A binder at this site on the MADS-box domain-containing protein from Erythranthe guttata has to satisfy several kinds of chemistry at once. A helix presents hydrophobic side chains among lysines and arginines, while a neighbouring strand offers backbone groups for hydrogen bonding. The problem is to cover the greasy surface without leaving the polar groups short of partners.

Target sequence: MGRVKLQIKKIENTTNRQVTFSKRRNGLIKKAYELSVLCDVDVALLMFSPSGRVSIFSGNSSIEEIMARYVNLPEHERGR

Starting nanobody: EVQLVESGGGLVEAGGSLRLSCVASGLTSFLKGMAWFRQVPGQEREFVSHISKYDGKTYYADSVKGRFTISRDNAKNAMYLQMNELKPDDTAVYYCAAALIYTPDARLPDDFFFWGQGTQVTVSS

Backbone model:
Amino acid sequence: MGRVKLQIKKIENTTNRQVTFSKRRNGLIKKAYELSVLCDVDVALLMFSPSGRVSIFSGNSSIEEIMARYVNLPEHERGR
Amino acid sequence: EVQLVESGGGLVEAGGSLRLSCVASGLTSFLKGMAWFRQVPGQEREFVSHISKYDGKTYYADSVKGRFTISRDNAKNAMYLQMNELKPDDTAVYYCAAALIYTPDARLPDDFFFWGQGTQVTVSS
């Protein structure tokens, strides 16, 4: 539950930015995990933290397999 | 849905060795790595070691490097911690943890989504 309305703007304090990133990342990962399990779909998340650390989620398929699936789509099905 | 069960804790004299085991069950195909943390009463959980399921890389806290070895058995969904040259300072509850994300050198508790209930290791002087 939100306690105080958070203004959506860049967090200037580096420690607070990293703390917020970690909490929000974990929330996204939880939703991606639930979606992957409940709906049996490919989901991938790729994130770089404020300090540059990579975080990768994927369900049963690896992120490499999911990316390959996108790259191998017919040209008219890729959104470009 | 992911359960982690630790075993292998106990009482050992200083200089001795102990091997911890953690078996994962349930939806383990989502796991990207497993780790050991430890906690002394009144202190926060301390990172001990992490092994990546993706590439097999291992990571250690400086305080245990050279004495502890983490390994895994993918067929059994198990992870092990071989603890050699034990010191009284290694006395703690040891927790198995598992991650839904791959992050190189993950060592923060927030990097791990599933936790076991812990096994006590006591090193007597």
């Amino acid at each position: 539950m939100g306690r105080v309305k958070l203004q959506i703007k860049k967090i200037e304090n580096t420690t607070n930015r990293q703390v917020t990133f970690s909490k929000r990342r974990n929330g996204l990962i939880k939703k991606a995990y639930e979606l992957s399990v409940l709906c049996d779909v490919d989901v991938a998340l790729l994130m770089f933290s404020p300090s540059g650390r990579v975080s990768i989620f994927s369900g049963n398929s690896s992120i490499e397999e999911i990316m390959a699936r996108y790259v191998n789509l017919p040209e008219h099905e890729r959104g470009r | 849905e992911v359960q982690l069960v630790e075993s292998g804790g106990g009482l050992v004299e200083a200089g001795g060795s102990l091997r911890l085991s953690c078996v994962a069950s349930g939806l383990t195909s989502f796991l990207k790595g497993m780790a050991w943390f430890r906690q002394v009463p009144g202190q926060e959980r301390e990172f001990v070691s992490h092994i990546s399921k993706y590439d097999g890389k291992t990571y250690y806290a400086d305080s245990v490097k050279g004495r502890f070895t983490i390994s895994r058995d993918n067929a059994k969904n198990a992870m092990y911690l071989q603890m050699n040259e034990l010191k009284p300072d290694d006395t703690a509850v040891y927790y198995c943890a598992a991650a839904l994300i791959y992050t190189p050198d993950a060592r923060l508790p927030d990097d791990f989504f599933f936790w076991g209930q812990g096994t006590q290791v006591t090193v007597s002087s």

Residues are numbered sequentially along each chain, without an antibody numbering scheme. The nanobody began with CDR1 against target Tyr33, Val37 and the loop around Asn60, and CDR3 spanning the helix and strand. Each mutant was compared with the parent, the best design up to that point. All structures and outcomes here are predictions from models, and none has been checked by experiment.

## Mutant 1: positions 30 and 101

Changing phenylalanine 30 to tyrosine in CDR1 and isoleucine 101 to alanine in CDR3 was predicted to improve binding. Tyr30 kept the old ring's contacts, including target Tyr33, Ser36 and Val37. Ala101 still touched target Ile29 but exchanged Arg25 and Ile56 for Phe57, perhaps letting the loop settle differently. Either change could have been responsible, and both were carried into the new parent.

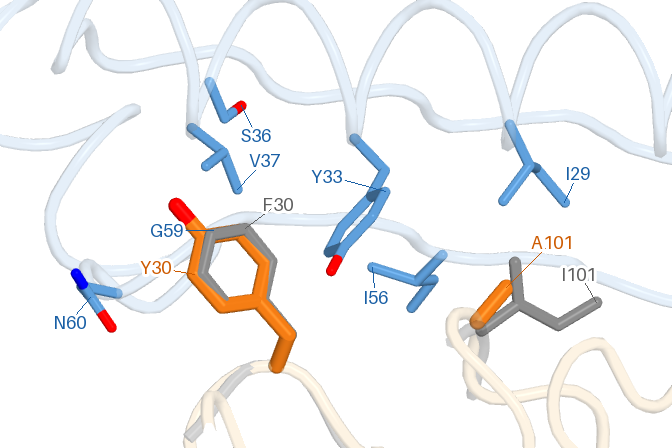
Phenylalanine 30 to tyrosine and isoleucine 101 to alanine near target Ile29, Tyr33 and Val37, with old side chains gray, new ones orange and target residues blue. Only one of the repeated predictions is pictured each time, with dashes for its possible hydrogen bonds; the text counts only contacts that most of the models share.

## Mutant 2: positions 29 and 100

With serine 29 to proline and leucine 100 to threonine, predicted binding was reduced. Proline lay against target Gly59 and Asn60 but could not replace the serine's hydrogen bond to Asn60. The shorter Thr100 kept target Tyr33 and lost Ile29, so polar and hydrophobic contact both suffered.

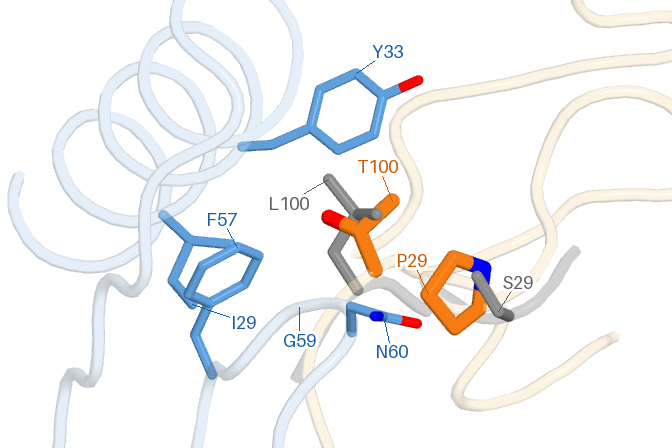
Serine 29 to proline and leucine 100 to threonine, with target Ile29, Tyr33 and Asn60.

## Mutant 3: positions 102 and 103

Tyrosine 102 to phenylalanine with threonine 103 to glycine was expected to give a weaker binder. Phe102 preserved both the packing and the backbone hydrogen bond with target Ile56. Glycine gave up the threonine's hydrogen bond to target Ser55 and may have loosened the loop, making it the likelier cause.

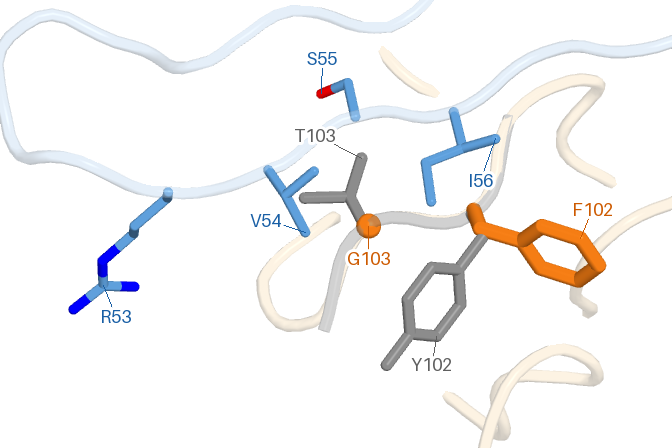
Tyrosine 102 to phenylalanine and threonine 103 to glycine, beside target Arg53 to Ile56.

## Mutant 4: positions 30 and 106

Changing tyrosine 30 to glycine and alanine 106 to glycine was predicted to impair binding severely. The nanobody could no longer be placed reliably on the target. Ala106 had only grazed target Arg53, whereas Tyr30 had covered a patch from Tyr33 to Asn60, so losing the ring probably mattered more.

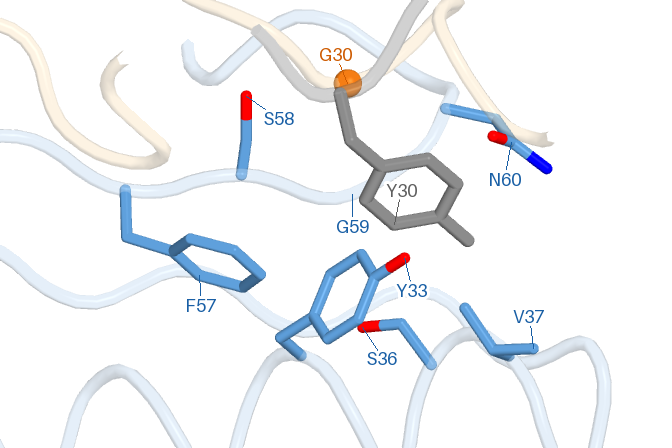
Tyrosine 30 to glycine, with target Tyr33, Ser36, Val37 and Asn60.

## Mutant 5: positions 32 and 105

Predicted binding fell with lysine 32 to histidine and aspartate 105 to glutamine. His32 kept the hydrogen bond to the backbone of target Ser58, and Gln105 made closer contact with target Arg53. These contacts do not explain the decline, though removing a negative charge near an arginine may have contributed.

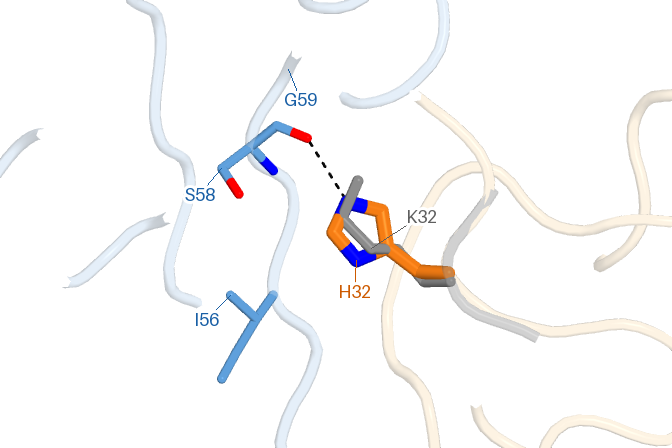
Lysine 32 to histidine, beside target Ile56, Ser58 and Gly59.

## Mutant 6: positions 103 and 110

The mutant combining threonine 103 to proline and aspartate 110 to asparagine was expected to be a weaker binder. Proline, having no hydroxyl, lost the hydrogen bond to target Ser55. Asn110 retained a backbone hydrogen bond to target Asn26 but removed an acid from beside a basic helix. New polar contacts elsewhere in CDR3 evidently did not compensate.

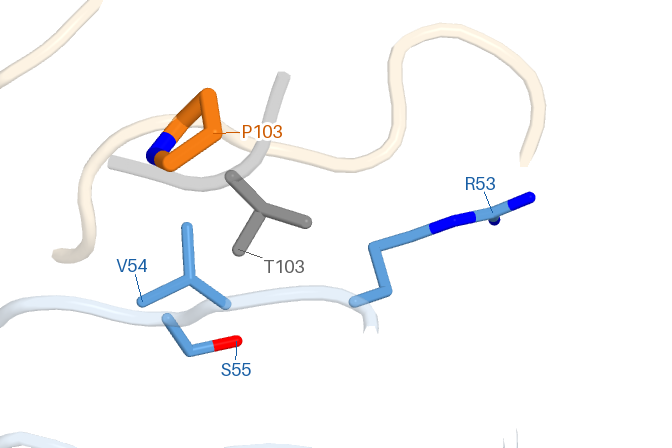
Threonine 103 to proline, with target Arg53, Val54 and Ser55.

## Mutant 7: positions 103 and 113

Threonine 103 to lysine with phenylalanine 113 to tryptophan was predicted to impair binding. Lys103 forfeited the bond to target Ser55 and put a positive charge near Arg25. Trp113 spread over target Asn26, Ile29 and Lys30, where the parent's phenylalanine had just brushed Lys30. Repulsion and the missing bond plausibly outweighed any gain in packing.

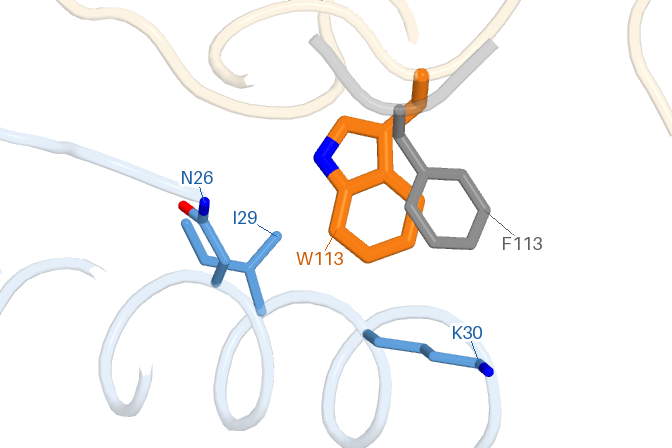
Phenylalanine 113 to tryptophan, against target Asn26, Ile29 and Lys30.

## Mutant 8: positions 104 and 114

With proline 104 to glutamine and phenylalanine 114 to leucine, predicted binding was improved. Proline had simply rested on target Val54. Gln104 contacted both Arg53 and Val54 and hydrogen-bonded to them, including a backbone-to-backbone bond with Val54. Unlike proline, glutamine has a backbone NH to offer an exposed strand edge. This seems the likelier source of the gain, since Leu114 lost the old ring's contact with target Tyr33. Both changes passed into the parent.

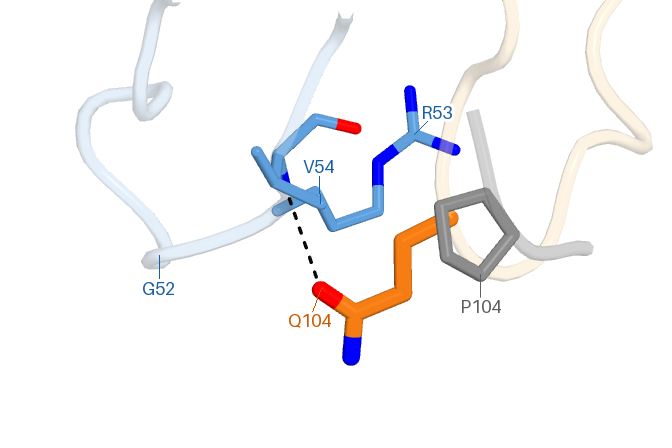
Proline 104 to glutamine, alongside target Gly52, Arg53 and Val54.

## Mutant 9: position 108

Changing leucine 108 to phenylalanine left predicted binding essentially unchanged. The ring lay against target Arg53, which leucine had scarcely reached, but extra contact at this margin apparently added little. The parent kept its leucine.

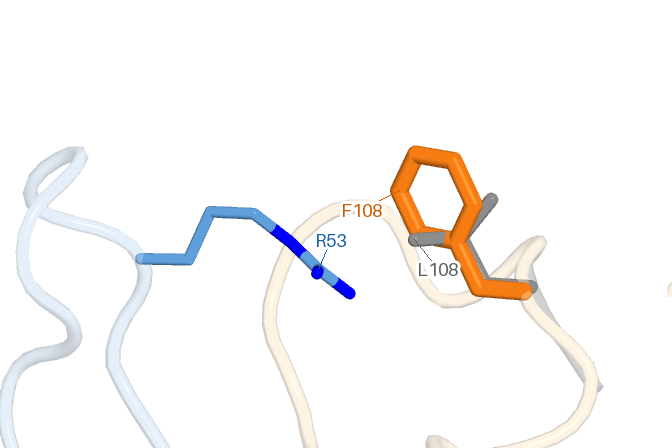
Leucine 108 to phenylalanine, next to target Arg53.

## Mutant 10: positions 101 and 113

Alanine 101 to aspartate with phenylalanine 113 to tyrosine was expected to give a much weaker binder. Tyr113 kept target Asn26 and Ile29 and added Lys30. Asp101 occupied the alanine's place against target Ile29 and Phe57. A carboxylate is costly to strip of water between hydrophobic groups, which probably explains much of the loss.

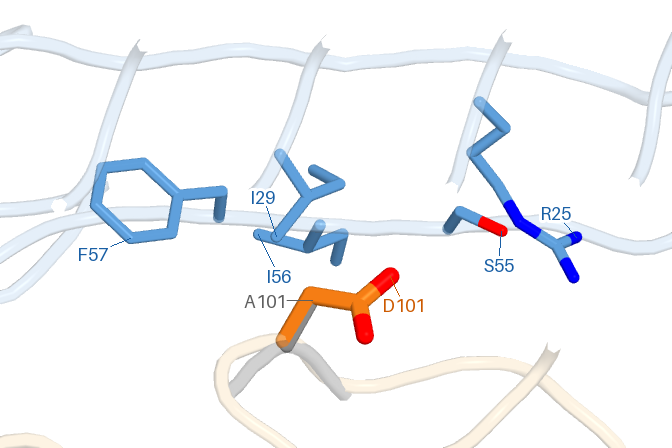
Alanine 101 to aspartate, among target Arg25, Ile29, Ile56 and Phe57.

## Mutant 11: positions 101 and 113

Predicted binding dropped sharply with alanine 101 to threonine and phenylalanine 113 to tryptophan. Thr101 added target Ile56 to its contacts but brought a hydroxyl into hydrophobic surroundings. Trp113 left target Asn26 and Ile29 for Tyr33. Either the poorly matched hydroxyl or the displaced ring could have been at fault.

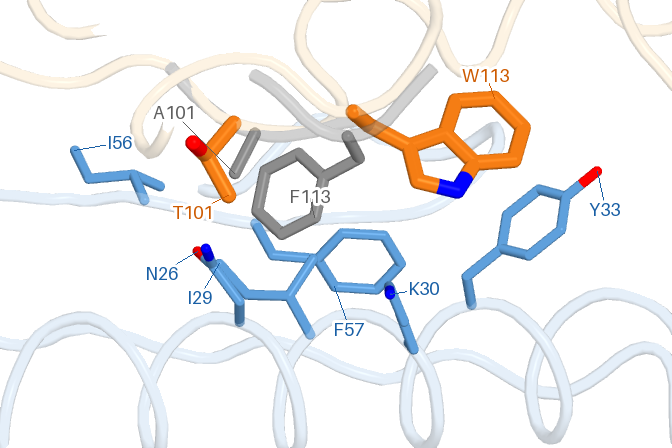
Alanine 101 to threonine and phenylalanine 113 to tryptophan, with target Asn26, Ile29, Tyr33 and Phe57.

## Mutant 12: positions 27 and 30

Changing leucine 27 to tryptophan and tyrosine 30 to asparagine was predicted to impair binding. Despite its size, Trp27 lost the leucine's contact with target Val37 and only skimmed Tyr33. Asn30 kept target Tyr33 alone from the tyrosine's broad footprint, so CDR1 covered much less of the site.

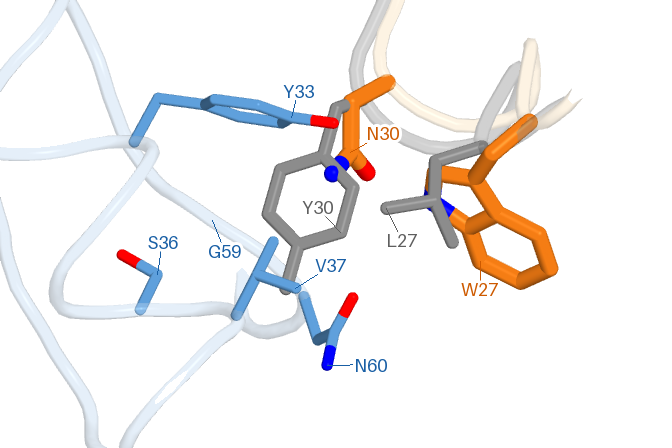
Leucine 27 to tryptophan and tyrosine 30 to asparagine, near target Tyr33, Val37 and Asn60.

## Mutant 13: position 101

On its own, alanine 101 to lysine greatly reduced predicted binding. No dependable arrangement of the complex emerged. Alanine had sat against target Ile29 and Phe57, and a long, charged side chain presumably suited neither that hydrophobic spot nor the nearby target Arg25.

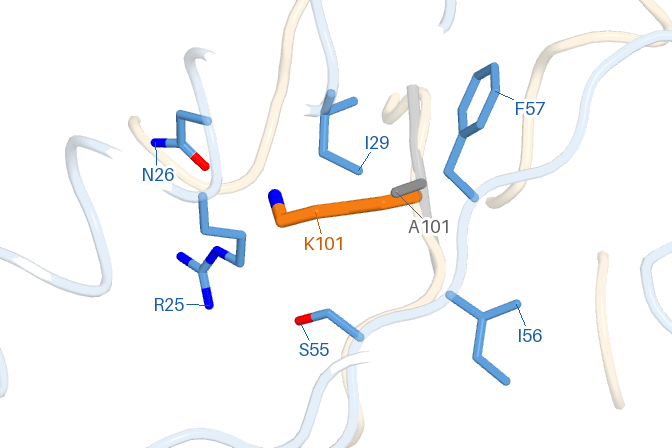
Alanine 101 to lysine, with target Arg25, Ile29 and Phe57.

## Mutant 14: positions 100 and 104

Leucine 100 to phenylalanine with glutamine 104 to aspartate was expected to make a far weaker binder. Phe100 touched target Tyr33, as leucine had. Asp104 kept the backbone pairing with target Val54 but lost the glutamine's other bonds and packing along the strand. A negative charge near Arg53 seemed a poor substitute for the longer amide, although the phenylalanine may have shared the blame.

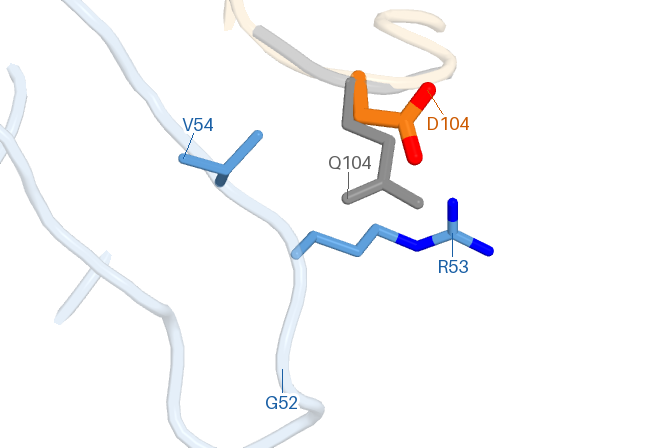
Glutamine 104 to aspartate, beside target Gly52, Arg53 and Val54.

## Mutant 15: positions 30 and 104

With tyrosine 30 to glycine and glutamine 104 back to proline, predicted binding was drastically reduced. The changes removed the ring beside target Tyr33 and the hydrogen-bonding groups facing Val54, and the binding position became uncertain. Earlier parents had docked with Pro104, which points again to the missing ring.

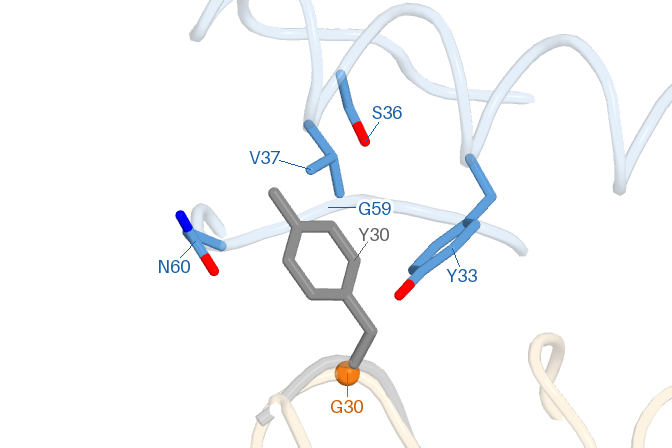
Tyrosine 30 to glycine, facing target Tyr33, Val37, Gly59 and Asn60.

## Mutant 16: positions 30 and 102

Changing tyrosine 30 to isoleucine and tyrosine 102 to glycine was predicted to impair binding heavily. Again the model found no convincing complex. Branched isoleucine may not reproduce a flat ring's coverage around target Tyr33, and glycine had no side chain to lay on target Ile56. The effects could not be separated.

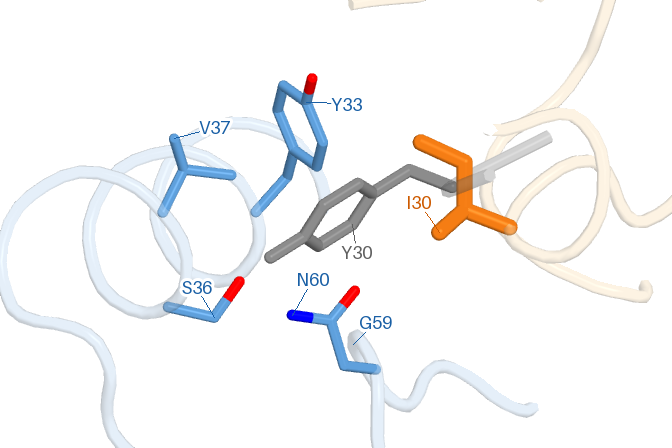
Tyrosine 30 to isoleucine, with target Tyr33, Ser36, Val37 and Asn60.

## Mutant 17: position 113

Phenylalanine 113 to glutamine, made alone, was expected to give a stronger binder. The ring had packed against target Asn26 and Ile29. Glutamine kept Ile29, reached Lys30 and hydrogen-bonded to Asn26, although binder Asp110 lost its backbone bonds to the helix. An amide on a flexible stem apparently suited this partly polar surface better. This mutant became the parent.

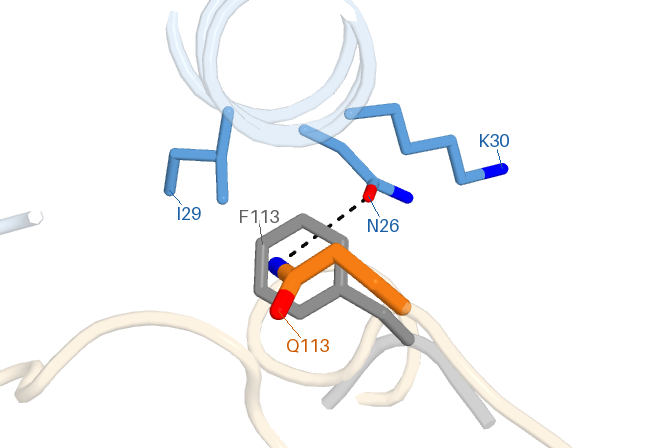
Phenylalanine 113 to glutamine, against target Asn26, Ile29 and Lys30.

## Mutant 18: positions 103 and 110

Predicted binding was reduced by threonine 103 to alanine with aspartate 110 to tryptophan. Alanine lost the hydrogen bond to target Ser55. Trp110 lay across target Ser22, Lys23 and Asn26 but sacrificed the aspartate's salt bridge to Lys23. Binder Gln113 also lost its bond to Asn26, so added bulk came at the expense of polar pairing.

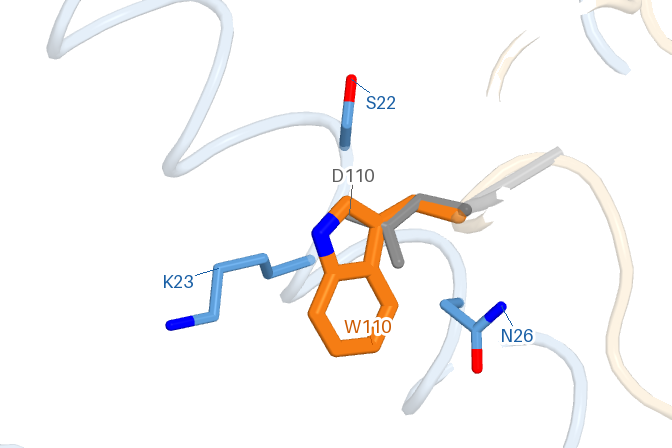
Aspartate 110 to tryptophan, beside target Ser22, Lys23 and Asn26.

## Mutant 19: positions 101 and 113

Alanine 101 to threonine with glutamine 113 to asparagine was expected to yield a much weaker binder. Thr101 again sat among target Ile29, Ile56 and Phe57. Asn113, a methylene shorter than glutamine, hardly reached target Asn26 and Ile29 and lost the hydrogen bond. Both changes may have contributed.

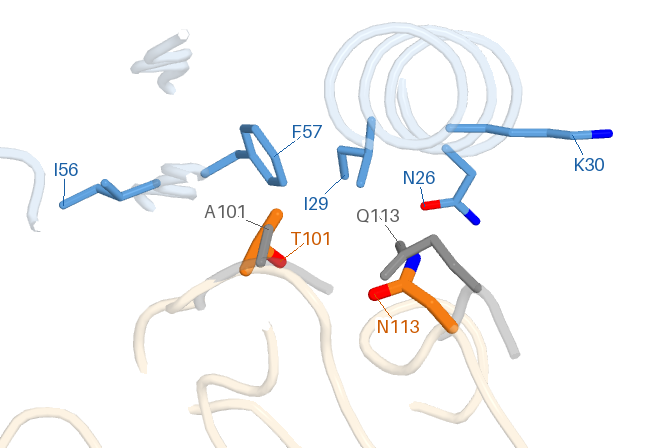
Alanine 101 to threonine and glutamine 113 to asparagine, with target Asn26, Ile29, Ile56 and Phe57.

## What this target wants from a binder

The best design was mutant 17, carrying Tyr30, Ala101, Gln104, Gln113 and Leu114. Its interface was modelled with confidence, and it was predicted to bind much more strongly than the starting nanobody.

Final sequence: EVQLVESGGGLVEAGGSLRLSCVASGLTSYLKGMAWFRQVPGQEREFVSHISKYDGKTYYADSVKGRFTISRDNAKNAMYLQMNELKPDDTAVYYCAAALAYTQDARLPDDFQLWGQGTQVTVSS

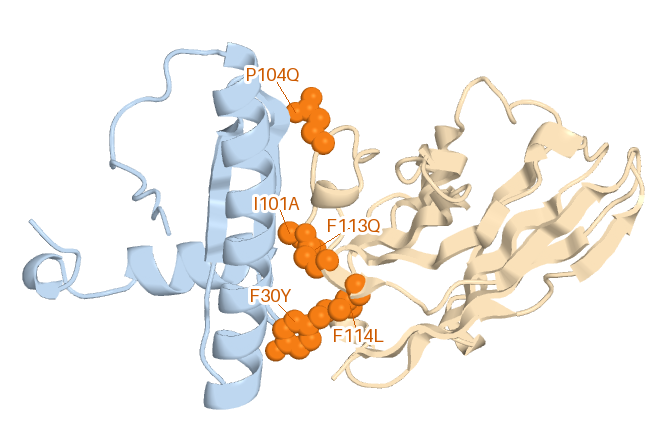
The final complex, with the target pale blue, the binder pale orange and side chains that differ from the start as orange spheres.

The predictions favored an aromatic ring at binder position 30, covering target Tyr33, Ser36 and Val37, and a small nonpolar residue at 101, against target Ile29 and Phe57. Along the target strand, they favored binder Tyr102 pairing with Ile56, the Thr103 hydroxyl bonding to Ser55, and Gln104 engaging Arg53 and Val54. On the helix, glutamine at binder position 113 had the reach and polarity to meet target Asn26, while binder Asp110 and Asp111 paired with target Lys23, Arg25 and Arg53.

The predictions argued against removing the ring at 30, placing polar or charged groups at 101, giving up Thr103, or shortening either glutamine, though most of this evidence came from paired changes. Larger aromatic side chains at the margins brought no evident benefit. The favored binder kept hydrophobic groups on the hydrophobic patches and gave the polar groups around them partners of suitable length and charge.